# A minibinder at the strand edges of a GIN domain

The starting design is a 94-residue minibinder with no reliably predicted position on its target, a putative auto-transporter adhesin head GIN domain-containing protein from Cytophagales. All structures and binding outcomes here are computational estimates, and none has been measured.

The target sequence, possibly a single domain of the protein: MKTSVSGSGKVMAADLVTEKCEVRISGSGDVEVNVQEELTSKISGSGDIRYKGEPKRVNNHSSGSGSVRKM

The starting binder: GPPRFDRISVEVDPDAANPDRPYADAVEVSFRRDGRTYAVYLPATGYVLIRQSLDGNRPVLEFIALDAETFQRYRRAIRAAFPGERVRVIRRPQ

Co-folded model of the target and the binder:
Amino acid sequence: MKTSVSGSGKVMAADLVTEKCEVRISGSGDVEVNVQEELTSKISGSGDIRYKGEPKRVNNHSSGSGSVRKM
Amino acid sequence: GPPRFDRISVEVDPDAANPDRPYADAVEVSFRRDGRTYAVYLPATGYVLIRQSLDGNRPVLEFIALDAETFQRYRRAIRAAFPGERVRVIRRPQ
């Protein structure tokens, strides 16, 4: 059990163009990325992922109320 | 052209039991370059803003801190994770 987390992290990287992104959220964090080829996401909990770009492959795995949405 | 990072990995609330972590922060961001993975461990007290800019015609990865505490942590974490890389930490006043 992780006891050091005081809240939800936020990562805002929509202005950084990348080829492949892997995003993992445990809890309620928010992440924005810019991805051109492949996005792989895993959310355990209620976090949200938003992405820019037109990735050819999107692999989303969520166990909870989290979402992955195109911006 | 676009930056030459072939992979970025973002992990929010990483496993605190991982013995390779330098401290128990809420956000891990890692980058793959030249077959190596570099990880930066950042606090969850604000948000992590990452962008690309140019220094001349060379892409530079920028981590933007919105307060003095975040700036000091970013600078320490970035130097340890990316020795000799084109990475900057920028402080913006709130």

Each mutant is built on the current lead, the best design so far, and compared with it. Residues belong to the binder unless marked as the target's.

## The face toward target residues 9 to 17

The first mutant has phenylalanine in place of Val27 and isoleucine in place of Val48, and its predicted binding is stronger. A defined pose emerges. Phe27, on strand 2, lies against target Gly9, Lys10 and Val11, while Ile48, on strand 4, makes backbone hydrogen bonds with target Lys10 and Met12. The extra hydrophobic surface may help seat the binder, though neither substitution can be credited alone. Both are kept.

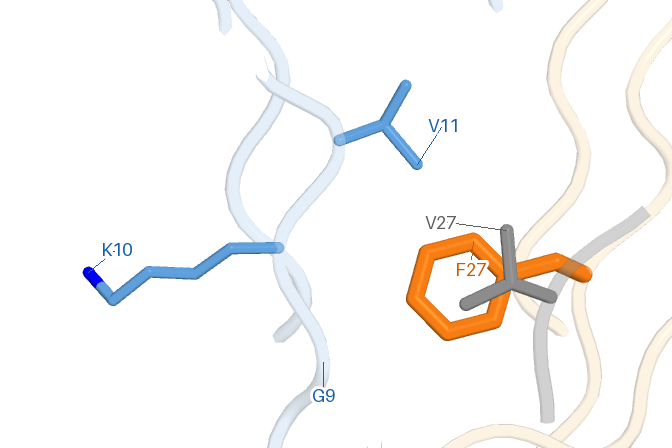
Phenylalanine in place of Val27 beside target Gly9, Lys10 and Val11, with the old side chain gray, the new one orange and the target blue. These views use one predicted model apiece and draw its polar contacts as dashes; some don't hold up in repeat predictions, and the text doesn't count them.

With methionine in place of Phe31, also on strand 2, the design comes out far ahead in the prediction. Either side chain touches target Leu16. Leu61 loses its contact with that residue, but Val10, Val12 and Asp13 now meet target Val31, Ile25 and Ser26, respectively. Perhaps flexible methionine lets strand 1 settle where the rigid ring does not. This mutant becomes the current lead.

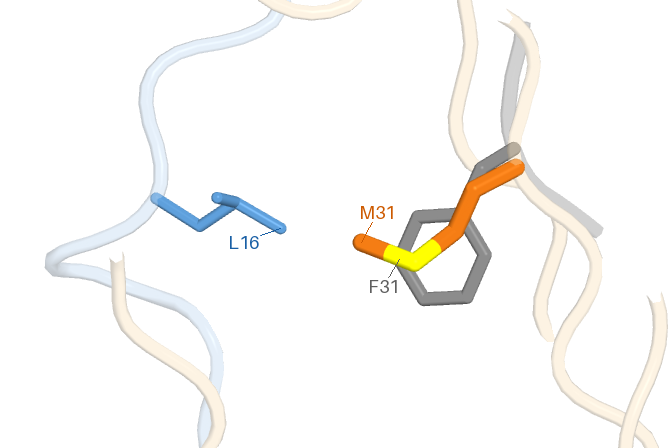
Methionine in place of Phe31, next to target Leu16.

Leucine in place of Pro3, in the N-terminal loop, is predicted to be very harmful. The proline has no lasting target contact, and the leucine only grazes target Val17. Phe5, Pro14 and Ile50 actually gain contacts, so the interface offers no clear explanation. Pro3 stays.

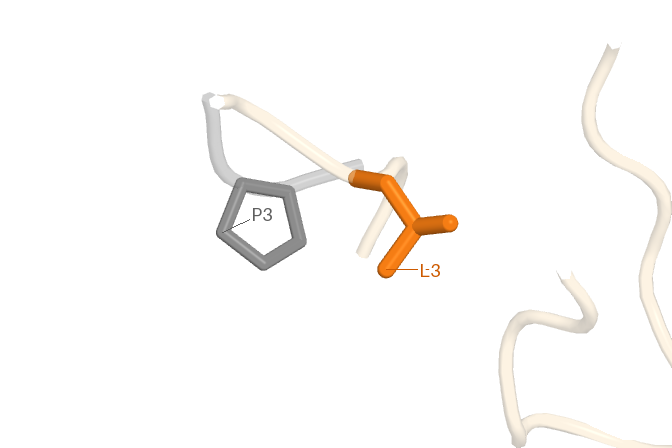
Leucine in place of Pro3, with no target residue near enough to show.

## Strands 1 and 4 and the adjoining loops

A mutant combining isoleucine in place of Val10, alanine in place of Val12 and arginine in place of Leu49 is predicted to stabilize the complex. On strand 1, Ile10 keeps the backbone pairing with target Glu22 and Arg24 and the packing against target Val31. Ala12 still pairs with target Arg24 and Ser26 and touches target Ile25, although an additional hydrogen bond to that serine goes, as does Asp13's contact with it. On strand 4, Arg49 rests on target Met12 just as leucine does, now joined by Leu66. Such similar contacts do not reveal the source of the gain. All three substitutions carry forward.

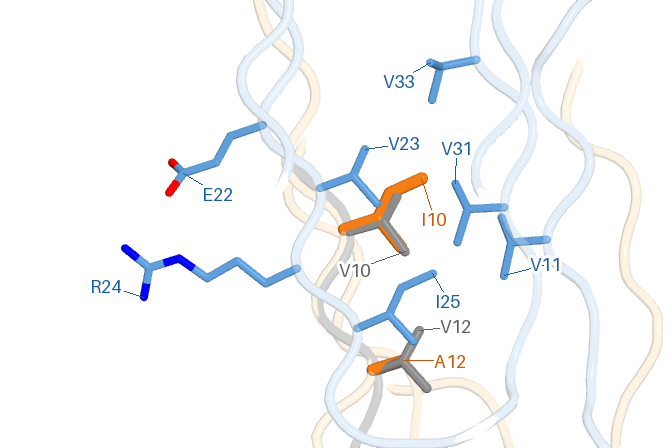
Isoleucine in place of Val10 and alanine in place of Val12, with target Glu22 to Ile25 and Val31.

Valine in place of Gly46, in the loop before strand 4, is predicted to be helpful. The backbone hydrogen bond to target Lys10 persists, the new side chain covers target Gly9, and Ile48 now reaches target Val11. Valine favors an extended backbone, so it may steady the strand's entrance as well as add packing. This is the new current lead.

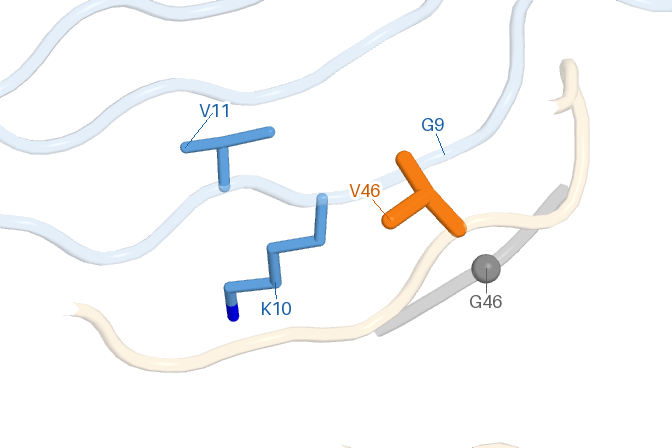
Valine in place of Gly46, alongside target Gly9, Lys10 and Val11.

Asparagine in place of Val46, together with glycine in place of Asn57, comes out behind in the prediction. Asn46 keeps the bond to target Lys10 but gives up the packing on target Gly9, and loop position 57 has no steady partner either way. New contacts from Glu11, Ala12 and Phe27 apparently do not compensate. The result fits a preference for valine at 46, though a looser loop at 57 could contribute. Neither is kept.

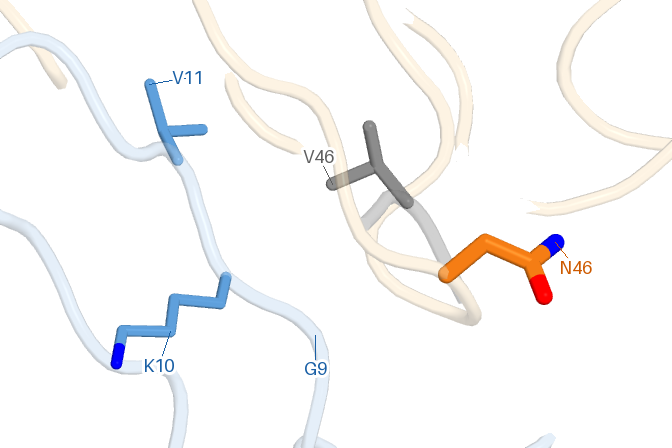
Asparagine in place of Val46, alongside target Gly9, Lys10 and Val11.

## Hydrophobic packing around the paired strands

With asparagine in place of Phe5 and phenylalanine in place of Leu61, predicted binding is much weaker. Phe5, in the N-terminal loop, leans on target Leu16 and bonds to the backbone of target Glu19. Asn5 does neither, and Arg4 slips off target Val17. Phe61 does reach target Leu16 from strand 5, which suggests that a ring supplied from there cannot stand in for the anchored loop. The current lead is unchanged.

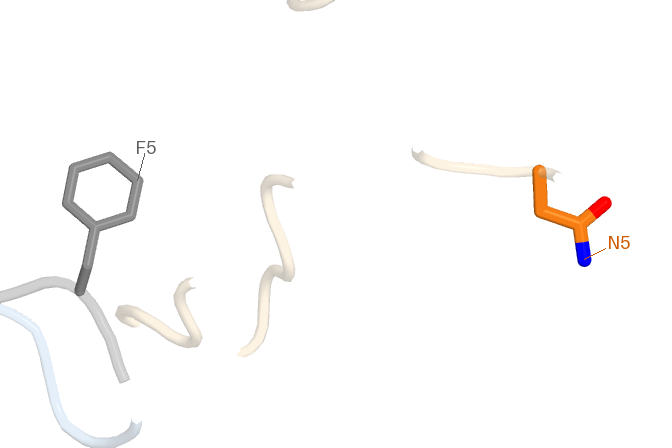
Asparagine in place of Phe5, with the old binder overlaid on the new pose and no target residue close enough to draw.

The next mutant carries glutamine in place of Asp6, aspartate in place of Arg7 and leucine in place of Phe27, a set predicted to be highly damaging. On strand 1, Gln6 extends its backbone pairing from target Lys20 to target Glu19. Asp7 removes a positive charge beside target Lys20 but also most of the packing against it. Leu27 merely brushes target Val11, whereas the ring covers both that residue and target Gly9. Ala12 also loses its bond to target Ser26, and Met31 leaves target Leu16. Lost packing plausibly outweighs the better charge match, and the set is dropped.

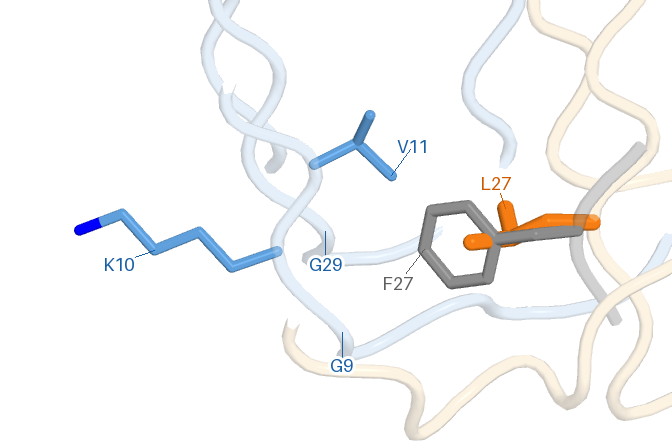
Leucine in place of Phe27, near target Gly9, Lys10, Val11 and Gly29.

Tyrosine in place of Ile10, tryptophan in place of Tyr23 and lysine in place of Arg49 are together predicted to destabilize the complex greatly. The pose shifts. Tyr10 touches target Ile25 instead of target Val31 and loses the backbone bond to target Glu22, while Ala12 and Met31 lose their packing. Loop position 23 stays off the interface and Lys49 still meets target Met12, so the bulky tyrosine is the likeliest cause, though it is not tested alone. None is retained.

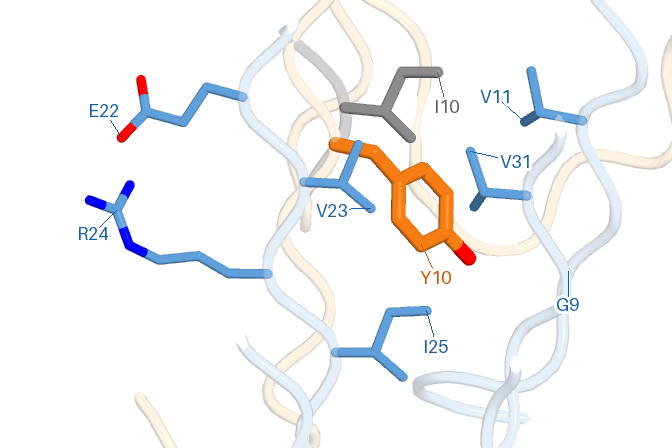
Tyrosine in place of Ile10, among target Val11, Glu22 to Ile25 and Val31.

A mutant with alanine in place of Val46, histidine in place of Arg51 and isoleucine in place of Leu61 falls far behind in the prediction. Ala46 lets go of target Gly9 and Lys10, His51 on strand 4 still touches target Asp15, and Ile61 loses a glancing contact with target Leu16. The binder moves, gaining a salt bridge from Arg49 to target Asp15 and other packing on target Leu16, but losing backbone bonds at Asp6 and Ala12. This fraying at both ends of strand 1 may be the main cost. The current lead stands.

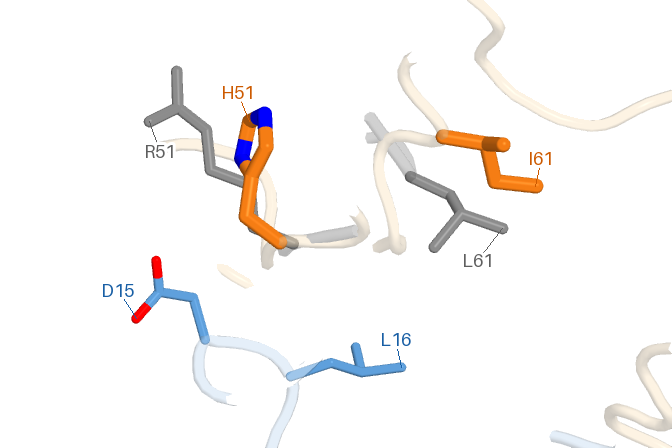
Histidine in place of Arg51 and isoleucine in place of Leu61, by target Asp15 and Leu16.

Glutamine in place of Ile8 makes predicted binding far weaker. Ile8, within strand 1, nestles against target Thr18 and Cys21 and pairs with the backbone of target Lys20 and Glu22. With glutamine, the binder can no longer be placed with confidence. A polar amide probably cannot repay the cost of leaving water at this spot, and isoleucine remains.

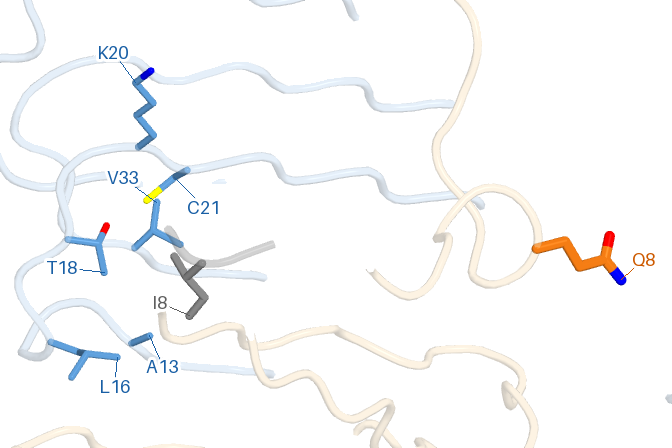
Glutamine in place of Ile8, overlaid on the earlier pose near target Leu16, Thr18, Lys20 and Cys21.

## Side chains flanking the paired strands

Phenylalanine in place of Arg4, glutamate in place of Ala44 and leucine in place of Tyr47 are predicted to be tolerated, with little net change. Loop residue Arg4 touches target Val17 and forms a salt bridge with target Glu19. Phe4 instead meets target Leu16 and bonds to the backbone of target Val17, while Gly1 and Pro3 add contacts. Glu44 preserves its loop's backbone bond to target Gly9, and Leu47, on strand 4, still lies across target Lys10 and Met12. The exchanges seem to balance, and the mutant is not adopted.

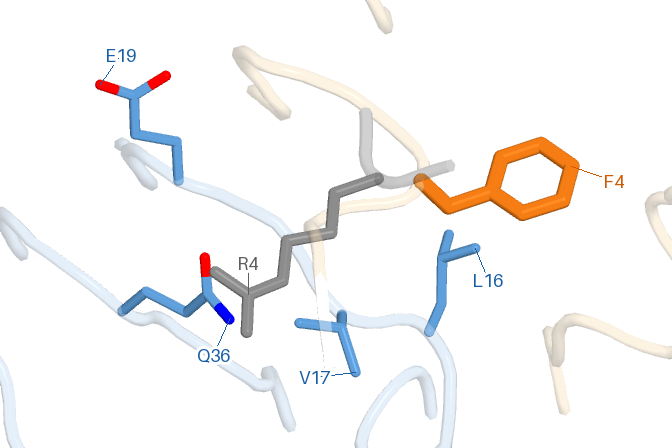
Phenylalanine in place of Arg4, with target Leu16, Val17, Glu19 and Gln36.

Alanine in place of Ser9, on strand 1, is predicted to be harmless but no improvement. Both residues only skim target Glu22, so the hydroxyl appears dispensable. Glu11 gains a salt bridge to target Arg24, and Arg7's charge no longer sits close to target Lys20, without evident benefit. The current lead keeps serine.

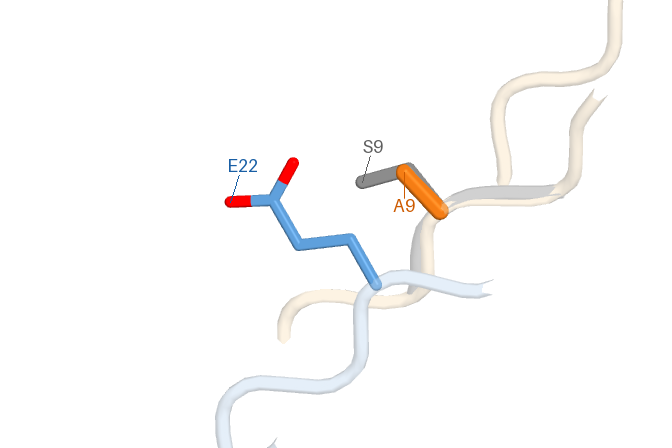
Alanine in place of Ser9, opposite target Glu22.

Histidine in place of Phe27, leucine in place of Val29 and methionine in place of Ile48 give much weaker predicted binding. His27 turns from target Gly9 and Val11 toward target Ser4 and Val5. Leu29, on strand 2, loses a faint contact with target Val11, and Met48 keeps its backbone bonds but also leaves that valine. Uncovering this hydrophobic side chain is a reasonable explanation, and all three substitutions are discarded.

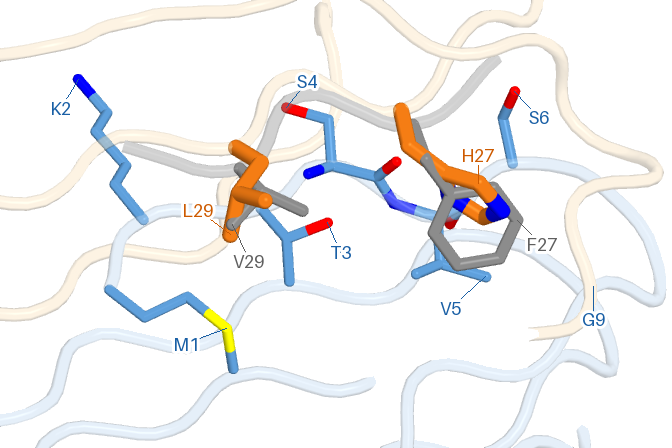
Histidine in place of Phe27 and leucine in place of Val29, with target Met1 to Ser6 and Gly9.

## Along strand 1

Proline in place of Arg7 is predicted to be severely damaging. Arginine lies against target Lys20 despite their like charges, whereas proline has no steady contact. The pose changes, Arg4 and Phe5 lose their bonds to target Glu19, and Ala24 and Ala26 pick up bonds to target Ser26. Proline's constrained backbone probably distorts the start of the strand. Arg7 is retained.

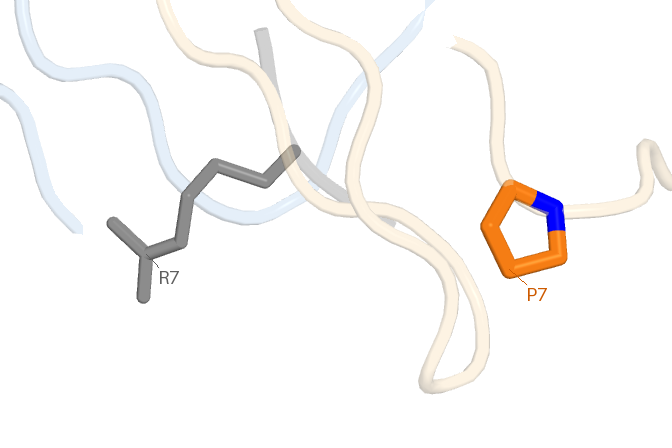
Proline in place of Arg7, with the old binder superposed on the new pose and no target residue within drawing range.

Proline in place of Ala12 also comes out far behind in the prediction. Alanine's backbone bonds to target Arg24 and Ser26 and its contact with target Ile25 give way to simple packing on target Arg24, and Phe27 lifts off target Gly9. Proline has no amide hydrogen to donate, which likely breaks the pairing. Ala12 stays.

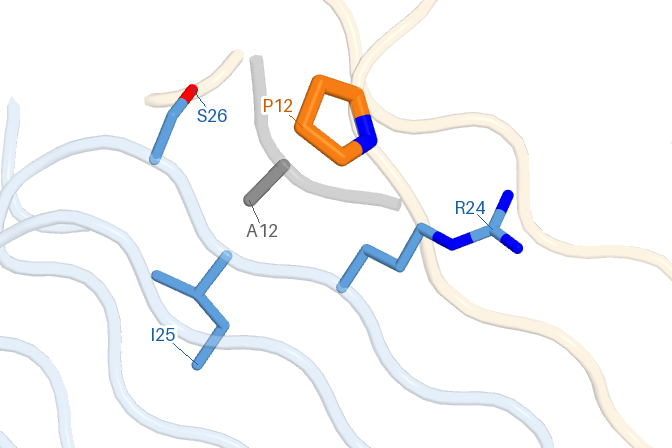
Proline in place of Ala12, beside target Arg24, Ile25 and Ser26.

Serine in place of Ile8, tryptophan in place of Glu11 and leucine in place of Ala12 are predicted to destabilize the complex markedly. Positions 8 and 12 lose their packing and backbone bonds, and position 11 its light touch on target Arg24. The binder shifts, gaining contacts around target Gly9 to Met12 while Phe5 and Asp6 come unpaired. The earlier glutamine mutant suggests that a polar residue at 8 could be enough to cause this, though the bulkier substitutions may contribute. The mutant is set aside.

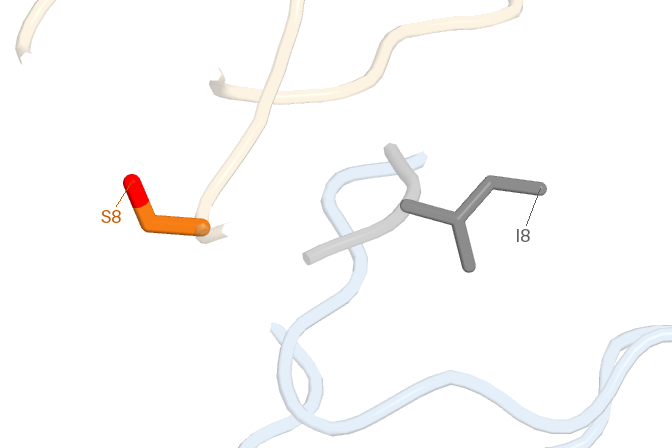
Serine in place of Ile8, with the old binder laid over the new pose and no target residue near enough to appear.

## The interface as a whole

The best design overall is the lead that acquires Val46, which also carries Ile10, Ala12, Phe27, Met31, Ile48 and Arg49. Its interface is confidently modelled, and its predicted binding is far stronger than the starting design's.

Its sequence: GPPRFDRISIEADPDAANPDRPYADAFEVSMRRDGRTYAVYLPATVYIRIRQSLDGNRPVLEFIALDAETFQRYRRAIRAAFPGERVRVIRRPQ

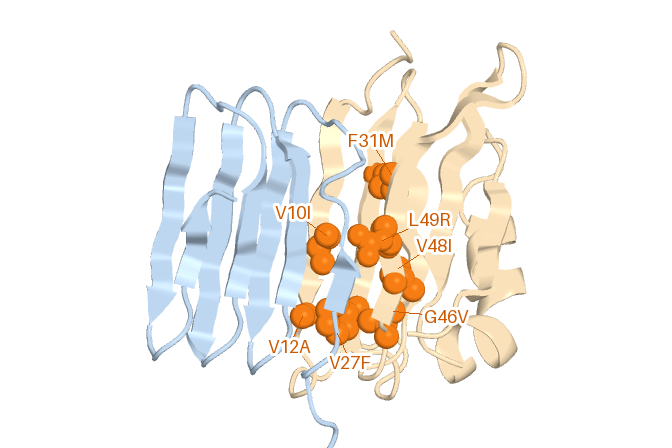
The final complex, with the target pale blue, the binder pale orange and the side chains that differ from the start as orange spheres.

The predictions favor a binder that pairs its backbone with two stretches of this target. Binder residues 5, 6, 8, 10 and 12 follow target Glu19 to Ser26, while binder residues 44, 46, 48 and 50 follow target Gly9 to Met12.

Around that pairing they favor fitted hydrophobic side chains. Single substitutions support isoleucine at 8 against target Thr18 and Cys21, methionine over phenylalanine at 31 against target Leu16, and valine at 46 over target Gly9. Combined substitutions suggest, less firmly, phenylalanine at 5 and 27, isoleucine at 10 and 48, and a compact residue at 12, keeping target Val11, Leu16, Ile25 and Val31 covered. Positions 4, 9, 44 and 47 appear more permissive.

The predictions disfavor proline in strand 1, polar residues at 8, leucine in place of Pro3 and probably a large ring at 10. Mutants that gain a salt bridge or relieve a charge clash never come out ahead here, so backbone pairing and hydrophobic fit are the features to preserve first.